# Side-chain edits in a minibinder against an arthropod transformation/transcription domain-associated protein-like target

The binder covered a largely hydrophobic stretch of helices and an adjoining loop on the target, a transformation/transcription domain-associated protein-like sequence from Arthropoda, possibly a single domain. All structures and effects of sequence changes were computed, not measured.

Target sequence: MALTGMFVAAAIKELRAVVLPFMAALVRHYTMVAVSQQCGPFASMGRQNKLQGMDPLVLVDALVAIMGHEEKELCKPGHLALMIILDTATIILSSKERACKLPFLEYLAERMCSLCYERAWYAKLGGCISLKFLFERMTLKWVFAHQYLFLRALLFVMMDLTGEVSSGAVDMAKSNLEKMLTLCGTPIIPDGTNKELIDAQTKSLHEVIQELVRQVTSPNTCVREQVCISTKLIG

Starting binder: SEEEEKKRYRKLAFKYIKQLFELVEKKNKALEKIEEEYAKNGKITEKIEKLIDKYNELAEKYEEIADKNEEALIKAFK

Structure prediction before any mutation:
């Protein structure tokens, strides 16, 4: 069964009770395969994937399609799948930090950012929803490592190049950006154990400021206004 | 009738979904055993090779039933 079709079926009221448990089990299975391939027995032994029929990147591509879909009710099963992926990886690895370092989650983050650059308003909105999930659920260190990538994507959404009625996507992009910048600009109190986190924050702040400086002369009025707001938030 | 045929295919699709769920749980269990054995031995053992064979047997059955389920869903909901 095509993965996209399963997510569609999970959003249909008549099918949901039967399909949701299956969707959860299948998403969990793909995540277990990804962990096995990237951290487990198949990662370092030089063996090609001996497990038939399950490519974790296919799951990621299906989720990207679902989150970017015109029918926004599909974001509900898509969001649940994202939660299951992170929870399953965290449980198997006994560490959210190790889970956040999985290569297929880096691929997922890149693919979700790519939705922000798509033309369609519903793809841009799906990208913003997905980045909100990542911002809220990944480790703070991971968030700092990706804030520059997310800043660029969210500023692009705010350009609103198509002039569509998708004010929802623009509004969400503004909200996400302001929340992320607040984290970047909020001092972390040194306690002897958090030097790496503070270093990550400092690097993120440097990259964010450089991008805001580049964008100060943007030809887009909305972007220039957001740069002014963002500069005030950082202080 | 057309409506009775669609109802039959809907029931068939639910039956396949239950079978697919059971197959996924068995595949997950096989993977868990592979991970446990590898953690104990630090290498791919003969026991792990047999578990991989079992996993792939389940994967083939999964794909067969998944194809039938897709066909049933199409006929049930057009």
């Amino acid at each position: 069964m095509a993965l996209t079709g399963m997510f569609v079926a999970a959003a249909i009221k008549e099918l949901r009770a039967v399909v949701l448990p299956f969707m959860a089990a299948l998403v969990r299975h793909y995540t277990m395969v990804a962990v096995s391939q990237q951290c487990g027995p198949f990662a370092s032994m030089g063996r090609q994937n001996k497990l038939q029929g399950m490519d974790p990147l296919v799951l990621v591509d299906a989720l990207v399609a679902i989150m970017g879909h015109e029918e926004k009710e599909l974001c509900k099963p898509g969001h649940l799948a994202l939660m299951i992926i992170l929870d399953t990886a965290t449980i198997i690895l006994s560490s959210k930090e190790r889970a956040c370092k999985l290569p297929f989650l880096e691929y997922l983050a890149e693919r979700m950012c790519s939705l922000c650059y798509e033309r369609a308003w519903y793809a841009k909105l799906g990208g913003c929803i997905s980045l909100k999930f990542l911002f809220e659920r990944m480790t703070l260190k991971w968030v700092f490592a990706h804030q520059y990538l997310f800043l660029r994507a969210l500023l692009f959404v705010m350009m609103d190049l198509t002039g569509e009625v998708s004010s929802g996507a623009v509004d969400m992009a503004k909200s996400n950006l302001e929340k992320m910048l607040t984290l970047c600009g909020t001092p972390i109190i040194p306690d002897g154990t958090n030097k790496e986190l503070i270093d990550a924050q400092t690097k993120s702040l440097h990259e964010v400021i450089q991008e805001l400086v580049r964008q100060v002369t943007s030809p887009n009025t909305c972007v220039r206004e957001q740069v002014c707001i963002s500069t005030k938030l950082i202080g | 009738s057309e409506e009775e045929e669609k109802k039959r295919y809907r029931k068939l699709a639910f039956k396949y979904i239950k079978q697919l769920f059971e197959l996924v749980e068995k595949k997950n269990k096989a993977l868990e055993k592979i991970e446990e054995e590898y953690a104990k031995n630090g290498k791919i053992t003969e026991k792990i090779e047999k578990l991989i064979d079992k996993y792939n047997e389940l994967a083939e059955k999964y794909e067969e039933i998944a194809d039938k389920n897709e066909e049933a869903l199409i006929k049930a909901f057009k």

The 78-residue binder laid two helices across this surface, from target Leu15 and Phe22, past His29, to Pro41 and the loop around Leu51. Each trial edited the parent sequence, meaning the best binder up to that point, and was compared with it.

## Tyr62→Arg

Tyr62→Arg weakened predicted binding. On the binder's second helix, tyrosine had rested against target Phe22 and Met54, whereas arginine kept only Met54. An aromatic ring probably suited this nonpolar patch better than a charged group.

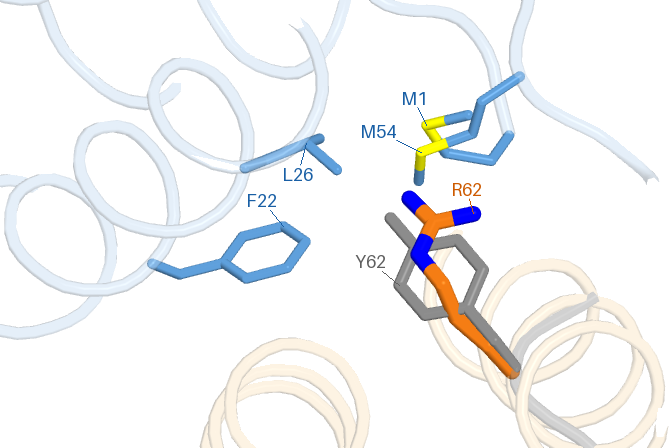
Tyr62→Arg near target Phe22, Leu26 and Met54, with the old side chain gray, the new one orange and target residues blue. Dashes in these pictures mark polar contacts in a single prediction; the text counts only contacts that most of the models share.

## Glu49→Tyr + Tyr55→Lys

With Glu49→Tyr + Tyr55→Lys, predicted affinity was far lower, and the binder could not be placed reliably. In the second helix, Glu49 had formed a salt bridge with target Arg47, while Tyr55 had hydrogen-bonded to target His29 and touched Leu51. Either loss could have been responsible.

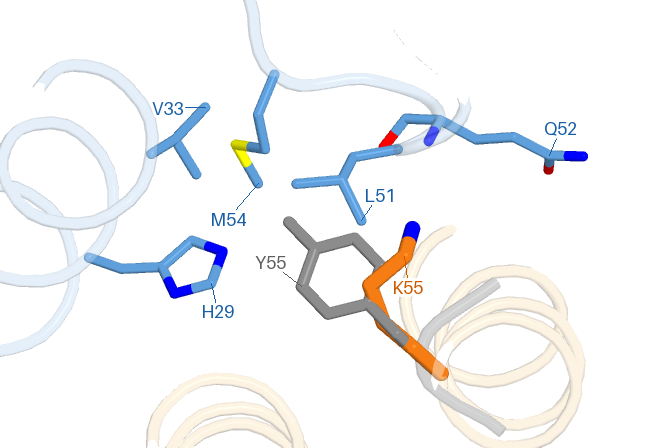
Tyr55→Lys, overlaid on the parent pose, near target His29 and Leu51.

## Leu31→Gln + Ala59→Val

The Leu31→Gln + Ala59→Val variant was predicted to bind much more weakly, with no dependable binding arrangement. Leu31, on the first helix, had nestled among target His29, Met32, Val33 and Leu51; Ala59 had only grazed target Gln52. Burying a polar amide was plausibly costly, although valine may also have contributed.

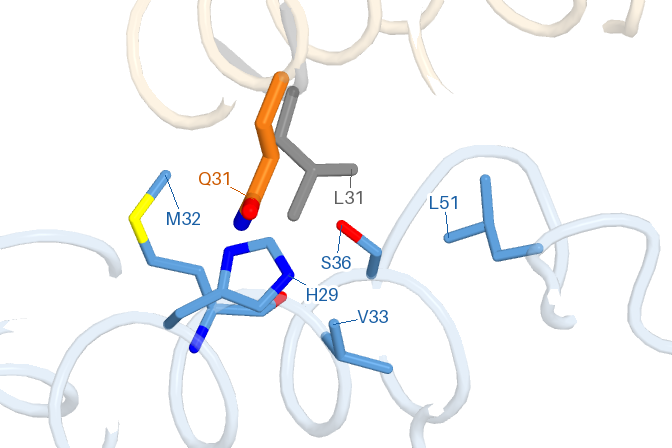
Leu31→Gln, overlaid on the parent pose, near target His29, Met32, Val33 and Leu51.

## Phe21→Met + Val24→Lys

Predicted binding was far weaker after Phe21→Met + Val24→Lys, and the pose became uncertain. These first-helix neighbors had together covered target Pro21, Phe22, Ala25, Leu26 and His29. Removing a ring and introducing a charge could each have disturbed this mostly hydrophobic packing.

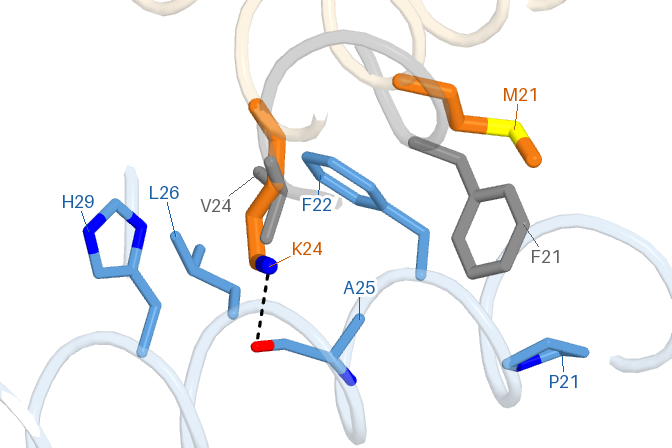
Phe21→Met and Val24→Lys near target Pro21, Phe22, Ala25, Leu26 and His29.

## Val24→Pro + Glu32→Thr

Val24→Pro + Glu32→Thr sharply lowered predicted affinity, leaving no trustworthy pose. Val24 had faced target Ala25, Leu26 and His29, and Glu32 had leaned on target Met32. Proline lacks the backbone hydrogen a helix needs and may have distorted the first helix, though its effect was not isolated.

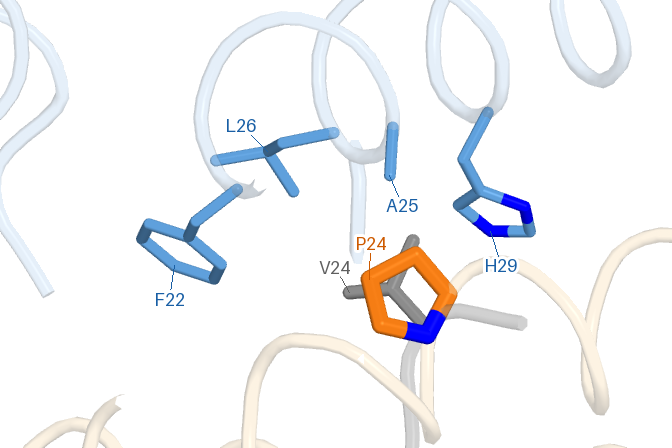
Val24→Pro near target Ala25, Leu26 and His29.

## Lys27→Tyr + Glu49→Gln

For Lys27→Tyr + Glu49→Gln, predicted binding was much weaker and the binder's placement unresolved. Lys27, on the first helix, had lain against target His29. A bulky ring might have fitted poorly there, or neutralizing Glu49 might have cost its salt bridge to target Arg47.

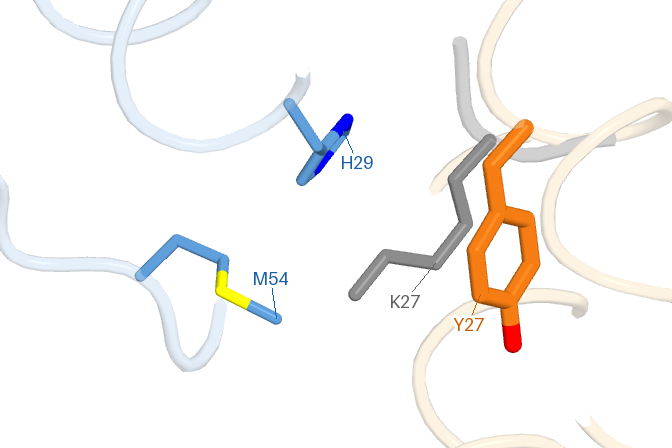
Lys27→Tyr, overlaid on the parent pose, near target His29 and Met54.

## Lys27→Met

With Lys27→Met, the binder was predicted to bind far more tightly. Methionine kept the contact with target His29 and also reached Met54, while binder Tyr62 gained target Leu26. A flexible, uncharged chain apparently suited this site, despite some packing lost elsewhere. This variant became the parent sequence.

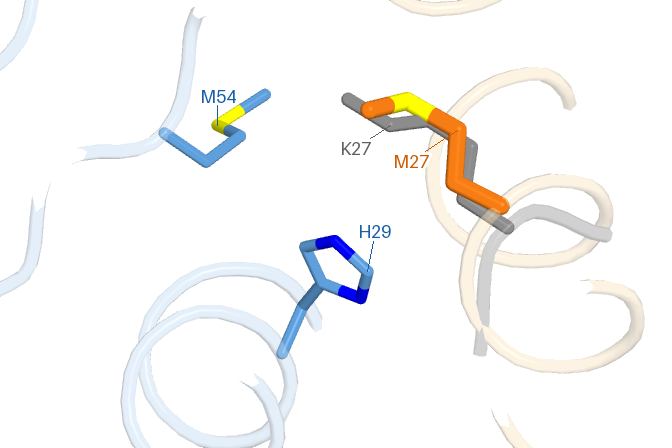
Lys27→Met near target His29 and Met54.

## Phe21→Glu

Predicted affinity was lower with Phe21→Glu. Glutamate still touched target Pro21 and Phe22 but lost Ala25. Gains elsewhere, including a salt bridge from binder Glu25 to target Arg28, seemingly did not offset placing a carboxylate on a nonpolar surface.

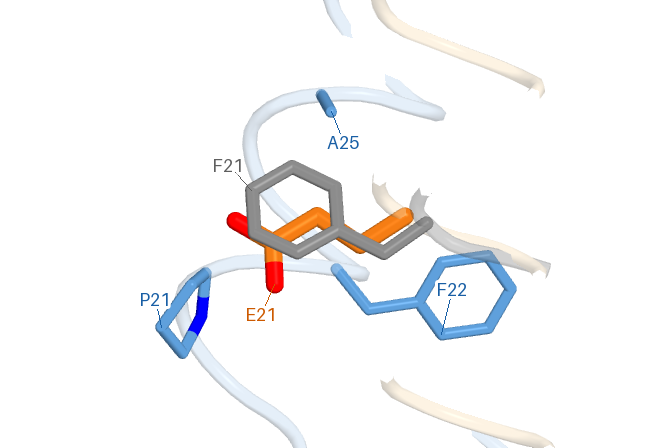
Phe21→Glu near target Pro21, Phe22 and Ala25.

## Ile17→Arg + Glu32→Val

Ile17→Arg + Glu32→Val made predicted binding far weaker, and no reliable complex emerged. Ile17, on the first helix, had sat against target Val18 and Phe22, whereas Glu32 only brushed target Met32 in this parent. Charge at the hydrophobic site was the likelier cause, but the edits were not separated.

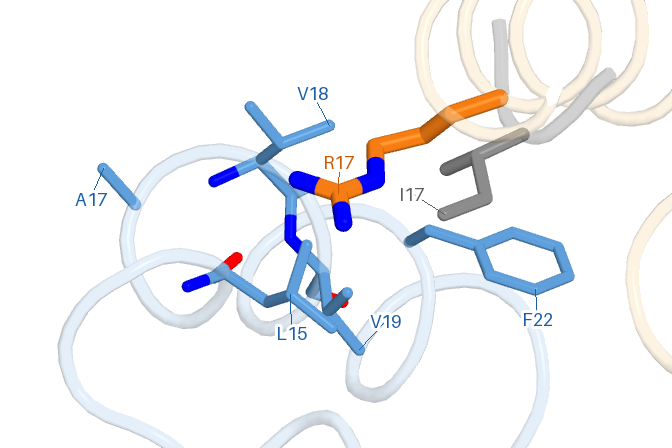
Ile17→Arg, overlaid on the parent pose, near target Val18 and Phe22.

## Glu35→Phe

Glu35→Phe left predicted affinity essentially unchanged. Late in the first helix, glutamate had hydrogen-bonded to target Ser36 and touched Pro41. Phenylalanine spread over target Met32, Val35, Ser36, Pro41 and Ile92, but that bond disappeared, as did the one between binder Asn28 and target His29. Gains and losses may have cancelled; the edit was not kept.

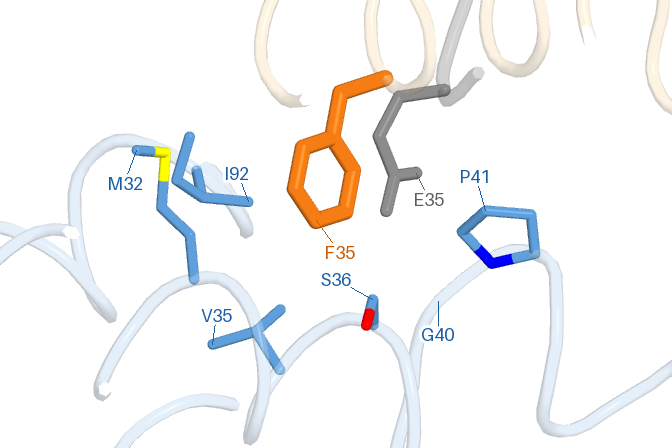
Glu35→Phe near target Met32, Val35, Ser36, Pro41 and Ile92.

## Tyr38→Met + Glu70→Ser

Predicted binding was stronger with Tyr38→Met + Glu70→Ser. Near the end of the first helix, Tyr38 had touched only target Pro41; methionine added Phe42 and Met45. Position 70 stayed at the fringe, near target Ala2. Broader hydrophobic packing was a plausible explanation, although neither edit was tested alone. Both entered the parent sequence.

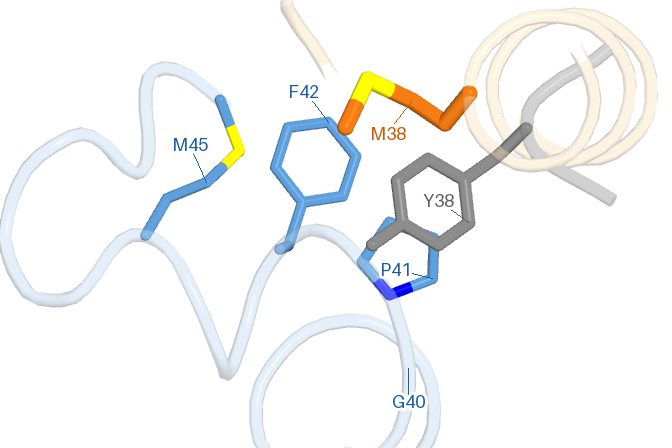
Tyr38→Met near target Pro41, Phe42 and Met45.

## Glu35→Phe with Met38 and Ser70 present

In the updated parent, Glu35→Phe was predicted to bind much more weakly. The hydrogen bond to target Ser36 again vanished, and binder Met27 lost target Met54. The ring now reached target Phe42 and Met45, so competition with Met38 for that surface might explain why the same edit had earlier been neutral.

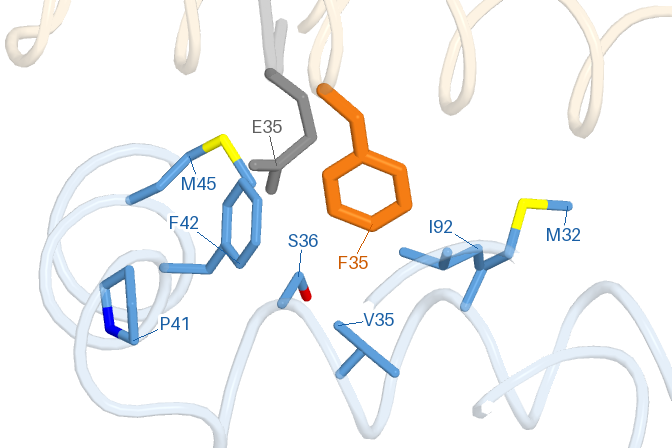
Glu35→Phe near target Met32, Ser36, Phe42 and Met45.

## Tyr55→His

Tyr55→His lowered predicted affinity. Histidine preserved the hydrogen bond to target His29 and the contact with Leu51, but no longer packed against His29. Tyrosine's larger ring therefore seemed to contribute beyond hydrogen bonding.

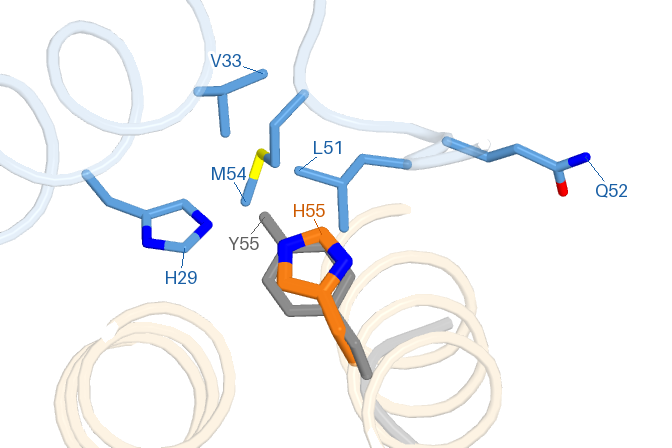
Tyr55→His near target His29 and Leu51.

## Met27→Leu + Glu35→Leu

Much weaker binding was predicted for Met27→Leu + Glu35→Leu. The shorter, branched Leu27 retained target His29 but missed Met54. Leu35 touched target Ser36 and Phe42 without the former hydrogen bond, and binder Ile34 lost target Phe42. Both edits may have contributed.

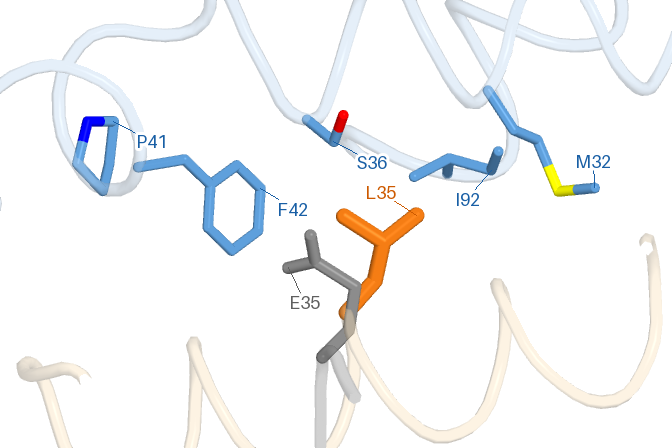
Glu35→Leu near target Ser36 and Phe42.

## Glu35→Gln + Ile52→Val

The Glu35→Gln + Ile52→Val variant had lower predicted affinity. Glutamine, though able to hydrogen-bond, lost target Ser36 and merely skimmed Ile92. On the second helix, the smaller Val52 kept target Leu51 but gave up Phe42 and Lys50. Either change could account for the decline.

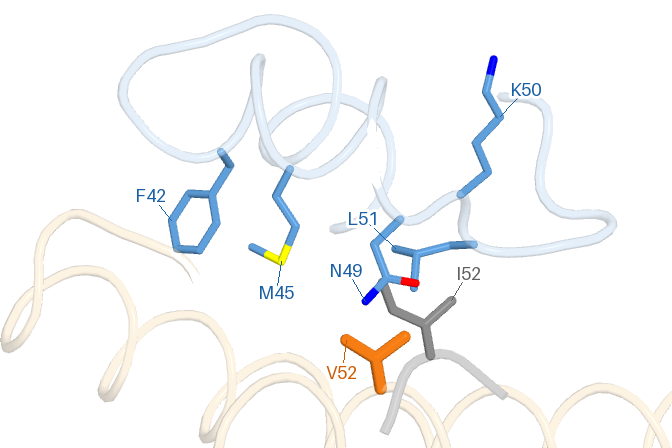
Ile52→Val near target Phe42, Lys50 and Leu51.

## Lys18→Arg + Glu35→Phe

After Lys18→Arg + Glu35→Phe, predicted binding was far weaker. Neither residue at binder position 18 made a lasting target contact. Phe35 again traded the hydrogen bond to target Ser36 for nonpolar contacts, and binder Met27 lost target Met54. Phenylalanine alone had caused a large decline in this parent, making it the probable cause.

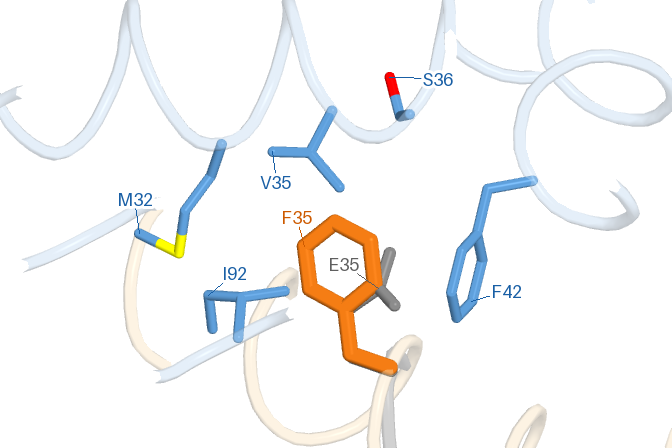
Glu35→Phe near target Met32, Ser36 and Phe42, with the parent binder overlaid on the new pose.

## Arg10→Glu + Tyr55→Phe

The binder carrying Arg10→Glu + Tyr55→Phe was predicted to bind far more weakly, with no credible pose. Phenylalanine lacked the hydroxyl that had bonded to target His29. Arg10, early in the first helix, had lain just within reach of target Glu14, so charge repulsion was another possible cause.

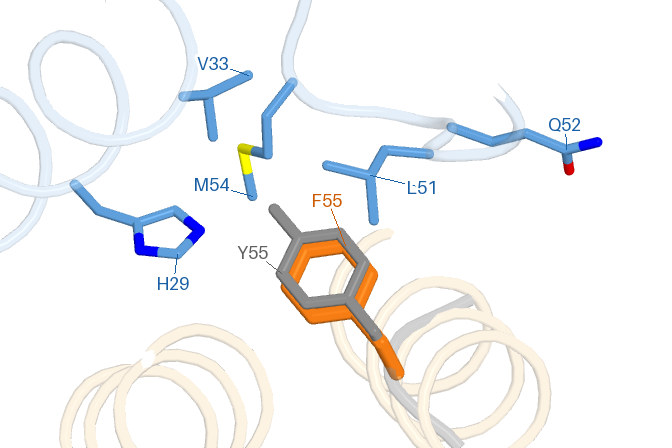
Tyr55→Phe, overlaid on the parent pose, near target His29 and Leu51.

## Ala59→Ser + Phe77→Leu

Predicted affinity was about the same with Ala59→Ser + Phe77→Leu. Ser59 lightly touched target Gln52, as alanine had, and also Gly53. At the binder's C-terminal end, Leu77 kept target Ile12 but lost Leu15. These peripheral sites appeared tolerant, and neither edit was carried forward.

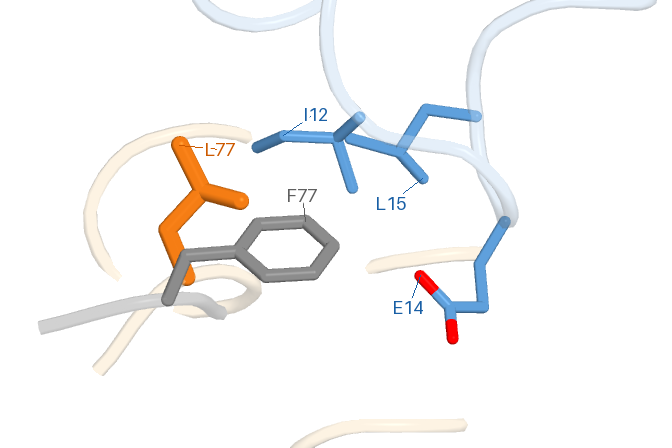
Phe77→Leu near target Ile12 and Leu15.

## Final design and the target's preferences

The best design carried Lys27→Met + Tyr38→Met + Glu70→Ser. Its interface was modelled with confidence, and it was predicted to bind far more tightly than the starting binder.

Final binder: SEEEEKKRYRKLAFKYIKQLFELVEKMNKALEKIEEEMAKNGKITEKIEKLIDKYNELAEKYEEIADKNSEALIKAFK

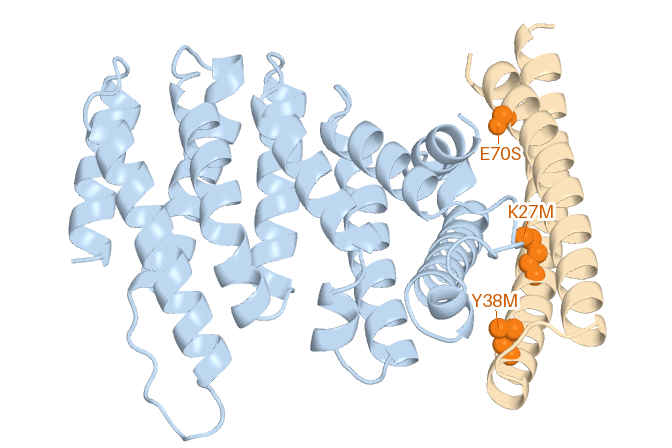
The final complex, with the target pale blue, the binder pale orange and side chains that differ from the start as orange spheres.

The predictions favored a hydrophobic strip along the target helix carrying Phe22 and His29, supplied by binder Ile17, Phe21, Val24 and Leu31, with aromatic Tyr62 alongside. Flexible methionine was favored at binder position 27, reaching target Met54, and probably at 38, against target Pro41, Phe42 and Met45. Binder Ile52 bridged target Phe42 and the Leu51 loop.

The favored polar contacts ran from binder Tyr55 and Asn28 to target His29, and from binder Glu35 to target Ser36. Binder Glu49 paired with a basic target residue, initially Arg47 and finally Lys50.

The predictions argued against charge at binder positions 21 and 62, a smaller ring at 55, and phenylalanine at 35 once Met38 and Ser70 were present. Paired edits suggested, less certainly, avoiding charged or polar residues at 17, 24 and 31, proline at 24, and loss of the acid at 49.